The target is an archaeal protein containing an AsnC/Lrp transcription regulator ligand-binding domain.

Target sequence: MPLAFLLLNVKPGKEEDVLKALAEIKEVKEAHRVYGVYDTLVKVQADTMENLKSILNNRVKRIENITSVVSLIVTSG

Starting minibinder: SNARAFEAIKLLAKVLKKIVSNPNVFRQIIAAALRAAKEKLARMAAGEENLEGYYEDIDPEISEEGEVPPEDEEDLNEFLAQQ

This is the structural model for those sequences.
């Protein structure tokens, strides 16, 4: 299945709000607080590459209080 | 010195090792995270500490068969040796 990992920064004090929003997205399989220059690590998995990219761009990246995103889409080929 | 960047991603690397099964993918993610951390720390040191409202959207390419960029290998190997 298409797979991506995300490294997030979140506005200070809003980390739990972002985790709650991520938990509402079924394609988000894991979300971890990792404390550091990035504070959240997310694993996303979807049925197709098109669905994966849509989840990233139209769901995750639209969550309020995310200040930066590094998207690491894993390809095979 | 890379010490600040290494410390800044230490917990991320520990968690990522538990959830990424492909060692080649793991190395590429850590290399990308380390490069991004060094760039972010450099901007902070240059007086860009107020980044509120700044949205950074970086999409490095990772593949199961890919290689770590040669310019990142030395720092990556140094980081991993300290873990």
């Amino acid at each position: 299945m298409p797979l991506a990992f995300l490294l997030l920064n979140v506005k200070p004090g809003k980390e739990e709000d972002v985790l709650k929003a991520l938990a509402e997205i079924k394609e988000v399989k894991e979300a971890h607080r990792v404390y550091g220059v990035y504070d959240t690590l997310v694993k996303v998995q979807a049925d197709t590459m098109e669905n994966l990219k849509s989840i990233l761009n139209n769901r995750v990246k639209r969550i309020e209080n995310i200040t930066s995103v590094v998207s690491l889409i894993v390809t095979s080929g | 010195s890379n010490a600040r960047a290494f410390e800044a991603i230490k917990l991320l690397a520990k968690v990522l090792k538990k959830i990424v099964s492909n060692p080649n993918v793991f190395r590429q993610i850590i290399a990308a995270a380390l490069r991004a951390a060094k760039e972010k720390l450099a901007r902070m040191a240059a007086g860009e500490e107020n980044l509120e409202g700044y949205y950074e959207d970086i999409d490095p390419e990772i593949s199961e068969e890919g290689e770590v960029p040669p310019e990142d290998e030395e720092d990556l190997n140094e980081f991993l040796a300290q873990q």

All structures and binding effects described here come from computation, not from measurement.

Assuming the binder acquires V25Y/I29F, its complex with the target is predicted to be less stable. On the binder's second helix, Tyr25 still meets target Val74, and Phe29 still meets target Phe5 and Leu72, so the larger rings find no new partners. Binder Ile19 meanwhile loses target Glu30 and Leu41. Extra bulk may push the helices out of place, though neither mutation can be blamed individually. The starting design remains the baseline.

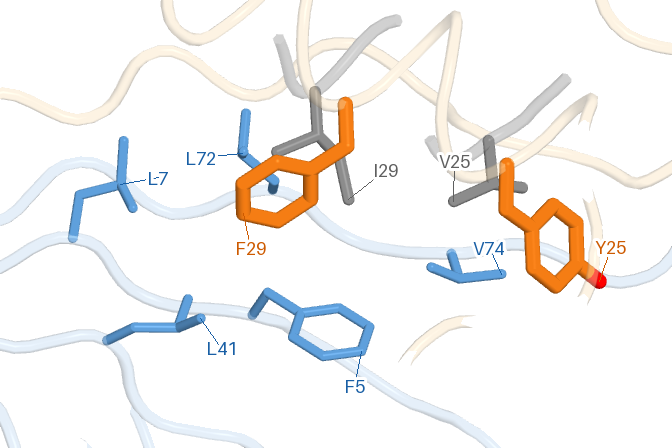
V25Y/I29F near target Phe5, Leu72 and Val74, with old side chains gray, new ones orange and target residues blue. Throughout, dashed lines are the polar contacts of just the one model drawn; the text goes by what most predictions agree on, which may be fewer bonds.

The L11M mutant is expected to bind the target about as avidly as the baseline. In the first helix, Met11 lies against target Val34 and Tyr35 just as leucine does. One flexible hydrophobic side chain appears to stand in for another, and the mutation is not kept.

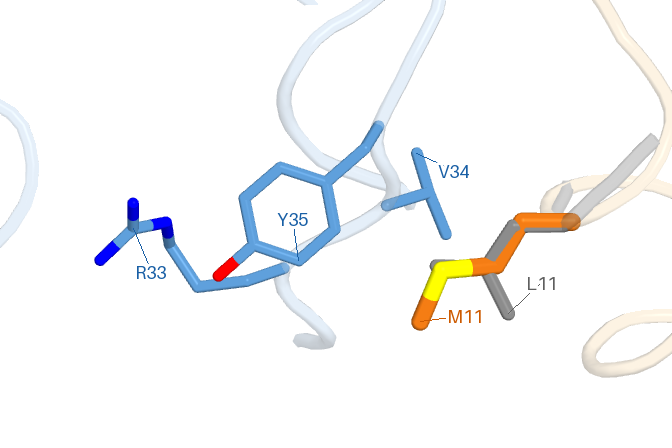
L11M beside target Arg33, Val34 and Tyr35.

The E52A/Y55R mutant shows essentially unchanged binding in the prediction. Binder loop position 52 makes no lasting contact as either residue. Arg55 gives up the tyrosine's contact with target Val69, lies along target Lys61, Thr67 and Ser68, and hydrogen-bonds to the Lys61 backbone. This exchange of contacts brings no net gain, so the baseline stands.

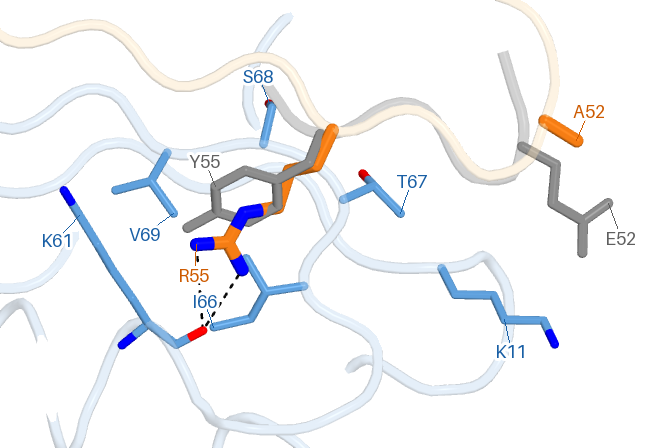
E52A/Y55R with target Lys61, Thr67, Ser68 and Val69.

If V20A goes ahead, the mutant is expected to match the baseline as a binder. Just past the first helix, alanine still reaches target Phe5, and the backbone of binder Ile19 picks up a hydrogen bond to target Lys43. Valine's extra methyl groups seem dispensable, but removing them offers no advantage and Val20 stays.

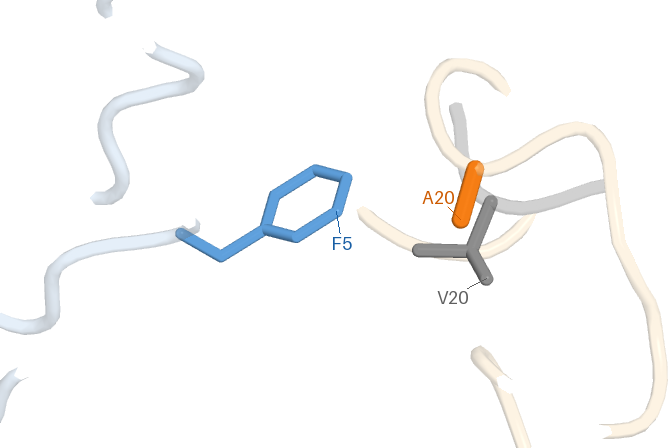
V20A next to target Phe5.

According to the structural model, V15I/P60T increases binding to the target. Ile15, in the first helix, keeps the valine's contacts with target His32 and Leu41 but loses Val34. In the binder's strand, Thr60 touches target Leu72 as the proline does and adds backbone hydrogen bonds with target Ser71 and Ile73. Binder Ile62 also gains a backbone bond with Ile73.

Proline has no amide hydrogen to donate, whereas threonine has one and suits β-strands. Better strand pairing is therefore a plausible explanation, although the mutations are not tested separately. Both enter the baseline.

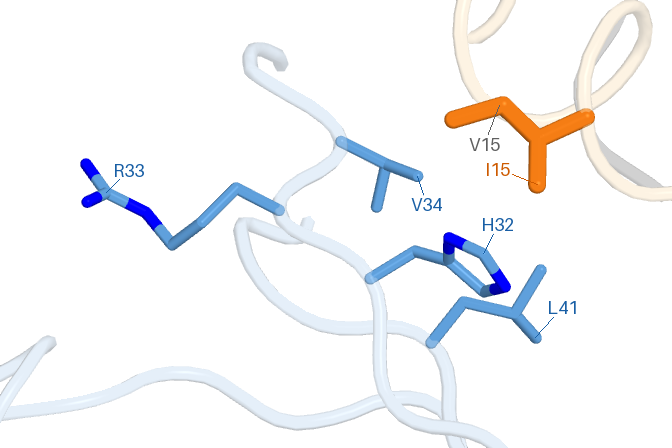
V15I, from the V15I/P60T mutant, among target His32, Arg33, Val34 and Leu41.

With D59V added to the binder, the modelled complex is as stable as before. Asp59, in the strand, forms a salt bridge with target Lys61 and a hydrogen bond with target Ser71. Valine replaces these with packing against Ser71 and Ile73. The polar and nonpolar arrangements seem about equally useful, and Asp59 is retained.

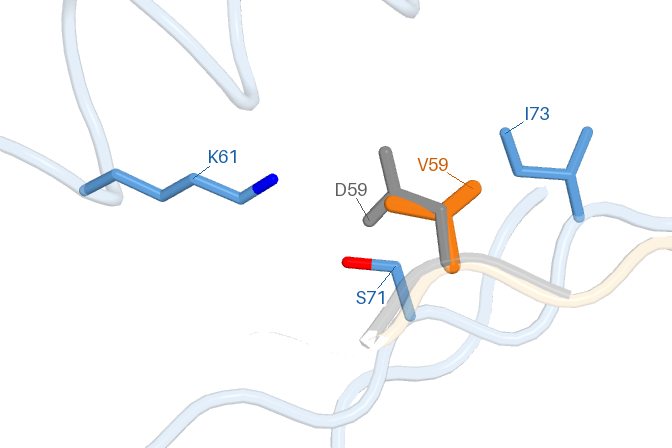
D59V facing target Lys61, Ser71 and Ile73.

The A33K mutant is predicted to bind less avidly than the baseline. Ala33, in the second helix, only grazes target Leu7, while lysine rests on it and forms a salt bridge with target Asp39. Elsewhere, however, binder Ala8 loses its backbone bond with target Val37, binder Val25 leaves target Val74, and binder Lys40 loses its hydrogen bond to target Asn9. Accommodating a long, charged side chain may cost more than the salt bridge returns.

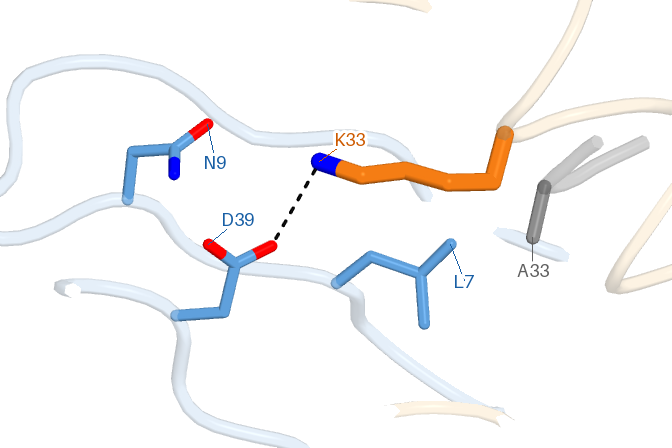
A33K with target Leu7, Asn9 and Asp39.

The A37D/Y54K mutant shows poorer predicted binding. Binder loop position 54 hardly reaches target Thr67 before or after. Asp37, on the second helix, keeps the alanine's contact with target Val37, which puts a carboxylate against a nonpolar side chain. Binder Ala8 loses both its packing and its backbone bond with that valine, and the Lys40 bond to target Asn9 goes too. Asp37 is the likelier cause, but the pair does not isolate it.

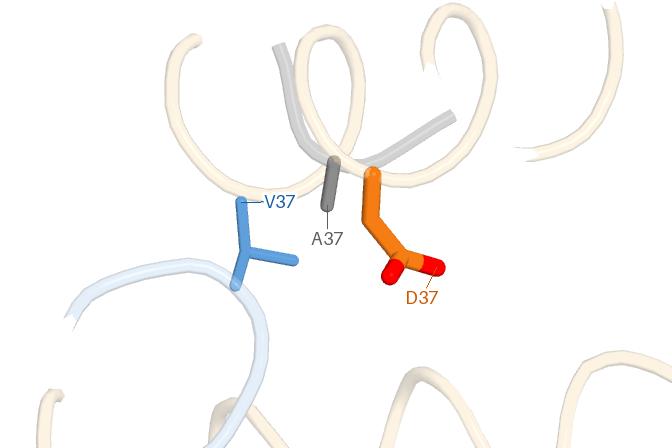
A37D, from the A37D/Y54K mutant, against target Val37.

Should A8S/K40E go ahead, the baseline is predicted to be matched. Ser8, in the first helix, keeps the backbone bond with target Val37 but no longer packs against it. Glu40, in the second helix, still touches Val37 but lacks the lysine's hydrogen bond to target Asn9. Neither lost interaction looks essential, and neither mutation is carried forward.

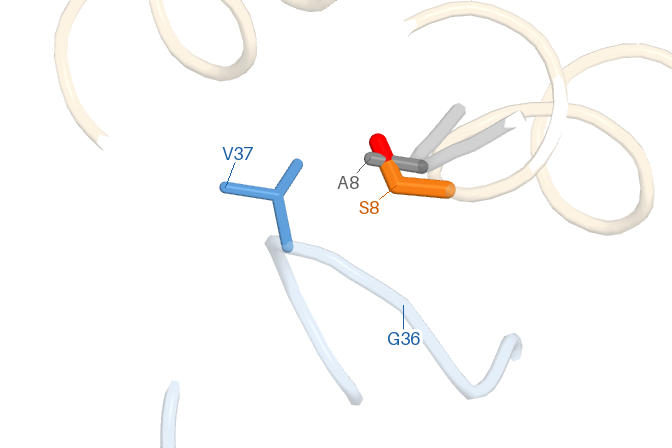
A8S, from the A8S/K40E mutant, beside target Gly36 and Val37.

In the model, A36V/K40R leaves binding to the target about where it is. Val36 sits against target Tyr38, as the alanine does. Arg40 keeps the lysine's contacts with target Val37 and Asn9 and adds a hydrogen bond to target Ser68. Binder Ile9, Leu12 and Ala33 also engage Tyr38, while binder Glu65 loses its bond to the target Gly77 backbone. The added contacts do not yield a better design, and the baseline holds.

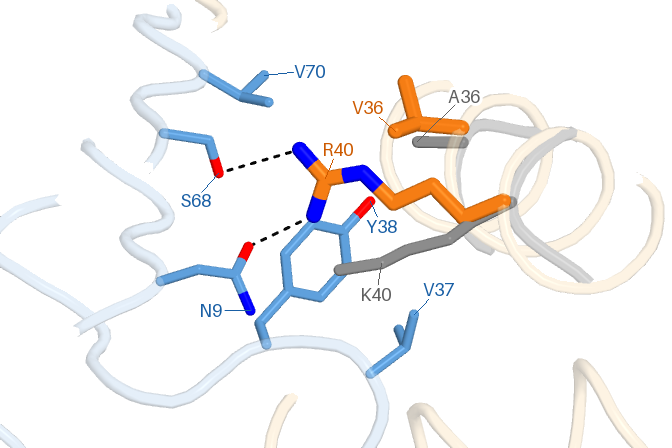
A36V/K40R with target Asn9, Val37, Tyr38, Ser68 and Val70.

Assuming the binder acquires A5S, the complex should be as stable as before, by prediction. Neither side chain at this early position in the first helix makes persistent contact with the target, so the new hydroxyl has no evident partner. Ala5 stays.

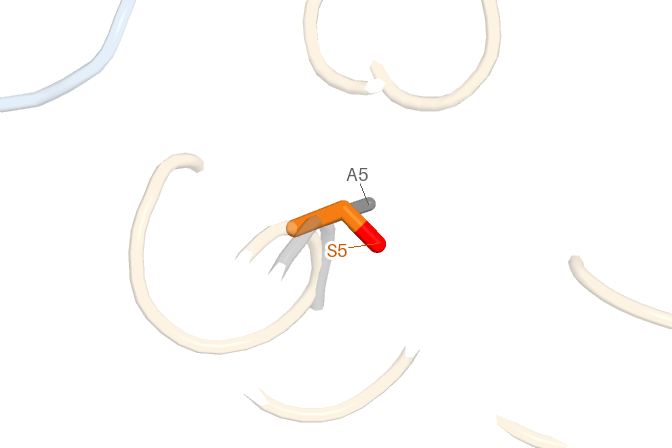
A5S, with no target residue close enough to be drawn.

The L12F/A36V mutant is expected to bind less avidly than the baseline. Phe12, in the first helix, meets the same target residues as leucine, namely Leu7, Val34 and Leu41. Val36 stays on target Tyr38, and binder Lys40 loses its bond to target Asn9. Because A36V is tolerated alongside K40R, suspicion falls on the phenylalanine, which may be too bulky or rigid for this aliphatic patch. That remains an inference, since the partner mutations differ.

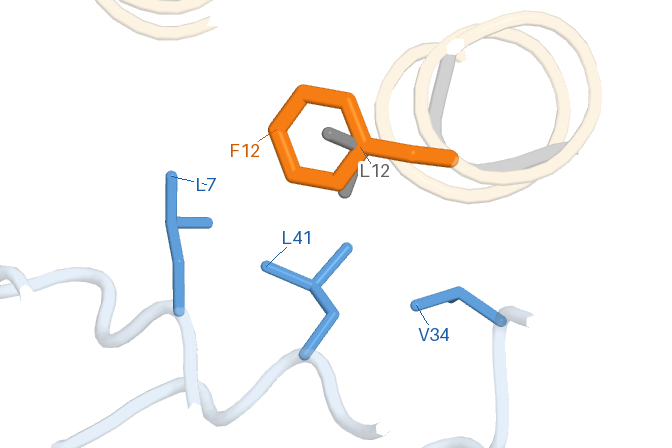
L12F, from the L12F/A36V mutant, among target Leu7, Val34 and Leu41.

The E64Q mutant shows no real change in computed binding. In the loop after the binder's strand, glutamine preserves the glutamate's packing on target Val74 and its backbone bond with target Thr75. Neither interaction requires a charge. The bonds from binder Lys40 to target Asn9 and from binder Glu65 to target Gly77 disappear without apparent cost. The mutation is not adopted.

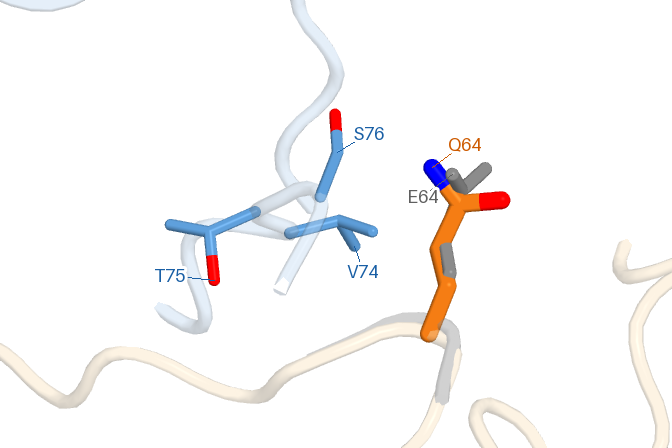
E64Q alongside target Val74, Thr75 and Ser76.

If A37K goes ahead, the baseline is predicted to remain the better binder. Lysine touches target Val37, like the alanine, but finds no acidic partner. Binder Ala8 comes away from Val37, Ile15 from target Leu41, and Lys40 from target Asn9. This single mutation shows that position 37 matters, perhaps because a larger, charged side chain hinders close approach to the target loop.

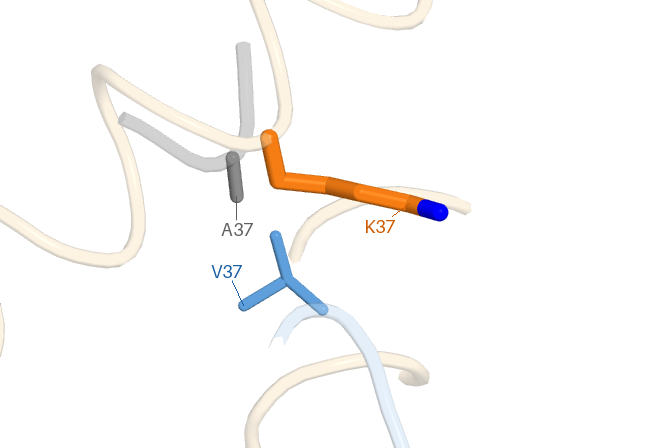
A37K against target Val37.

According to the structural model, A37R decreases binding to the target. Arginine likewise reaches only target Val37, and binder Ala8 and Lys40 again lose their respective contacts with Val37 and Asn9. Those contacts also vanish in D59V, which matches the baseline, so their loss is not a sufficient explanation. Aspartate, lysine and arginine at position 37 all accompany poorer predictions, which suggests a problem with size or charge of either sign. Ala37 stays.

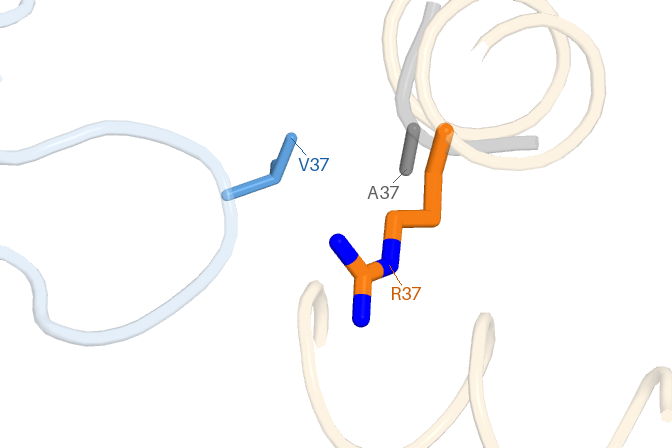
A37R against target Val37.

Once the binder carries L11F/E64W, the predicted complex is about as stable as before. Phe11 keeps the leucine's contacts with target Val34 and Tyr35. Trp64 keeps those with target Val74 and Thr75 and extends to target Leu3, while binder Glu65 loses its bond to target Gly77. There appears to be room for aromatic rings at both sites, but together they bring no benefit and are left out.

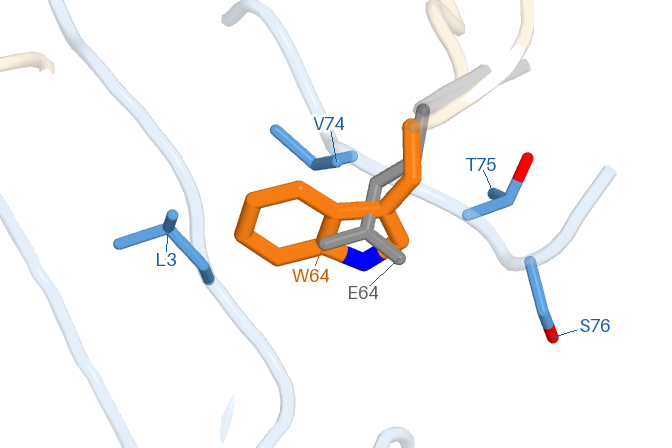
E64W, from the L11F/E64W mutant, with target Leu3, Val74, Thr75 and Ser76.

The I19E mutant is predicted to bind the target more avidly than the baseline. Near the end of the first helix, Ile19 rests on target Phe5, Glu30 and Leu41. Glutamate keeps the Phe5 contact and forms a salt bridge with target Lys43, although it also lies near the like charge of Glu30. The helix settles differently: binder Glu7 meets target Tyr35, binder Leu11 trades target Val34 for His32 and Leu41, and binder Ala8 leaves target Val37.

Glutamate plausibly suits this boundary of the hydrophobic patch because its methylenes can cover the ring while its carboxylate reaches the lysine. The repositioning may contribute as well. I19E joins the baseline.

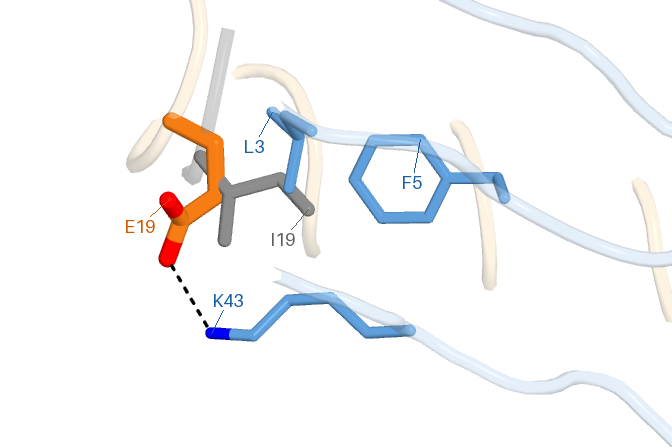
I19E near target Leu3, Phe5 and Lys43, with the old binder superimposed on the new pose.

The N50E mutant shows unchanged binding in the model. This position in the loop after the second helix has no stable contact with the target as asparagine or glutamate. The added charge has no evident partner, and Asn50 is retained.

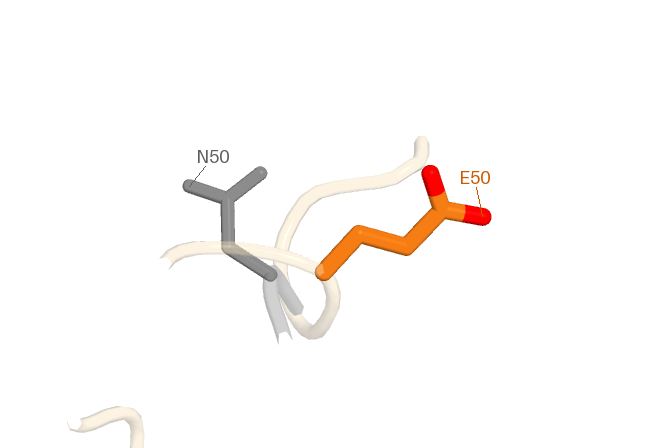
N50E, with no target residue near enough to be shown.

If L51A goes ahead, the mutant is expected to equal the baseline. Neither leucine nor alanine at this loop position engages the target consistently, so shortening the side chain removes nothing obvious from the interface. Leu51 stays.

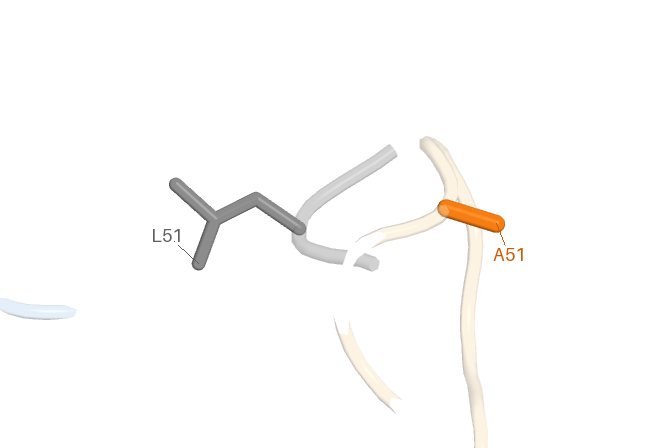
L51A, with the old binder superimposed on the new pose and no target residue in drawing range.

The best design overall carries V15I/I19E/P60T. It is predicted to bind far better than the starting design, and its interface is modelled with confidence.

Final sequence: SNARAFEAIKLLAKILKKEVSNPNVFRQIIAAALRAAKEKLARMAAGEENLEGYYEDIDTEISEEGEVPPEDEEDLNEFLAQQ

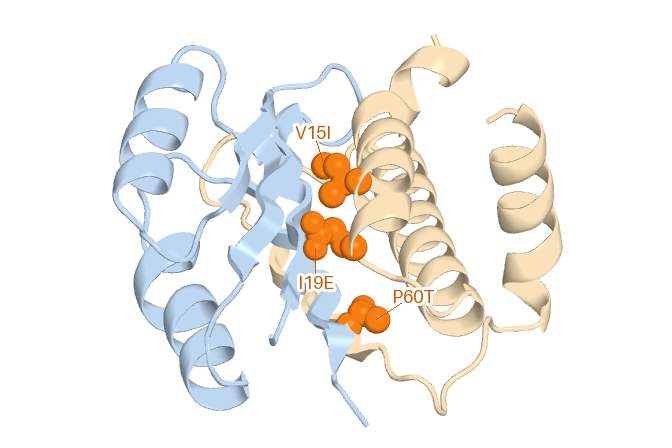
The final complex, with the target pale blue, the binder pale orange and side chains that differ from the start as orange spheres.

For this target, the predictions favor a binder that pairs a strand with the target's sheet and covers the sheet's hydrophobic face with helices. In the final model, binder Glu56, Ile58, Thr60 and Ile62 make backbone hydrogen bonds along target residues 67 to 75. A strand-forming residue with a free amide, such as threonine, appears preferable to proline at position 60. Binder Asp57 and Asp59 pair with target Lys61, and binder Glu61 with target Lys53, although valine serves about as well at 59.

On the helices, the predictions favor medium-sized aliphatic side chains. Binder Leu11, Leu12, Ile15 and Leu16 together cover target Phe5, His32 and Leu41, while binder Ile29 covers target Leu72 and Val74. At the margin of that patch, position 19 does better as a glutamate that reaches target Lys43. Positions 33 and 37 are best left as alanine among the residues tried, and binder Ala36, Lys40 and Leu41 hold the target's Val37–Tyr38 loop.

The predictions argue against lysine at binder position 33, even with its salt bridge, and against charged residues at 37. Aromatic rings at 12, 25 and 29 also look unfavorable, though that evidence comes only from paired mutations. The substitutions tried at 5, 11, 20, 50 to 52 and 64 make little predicted difference.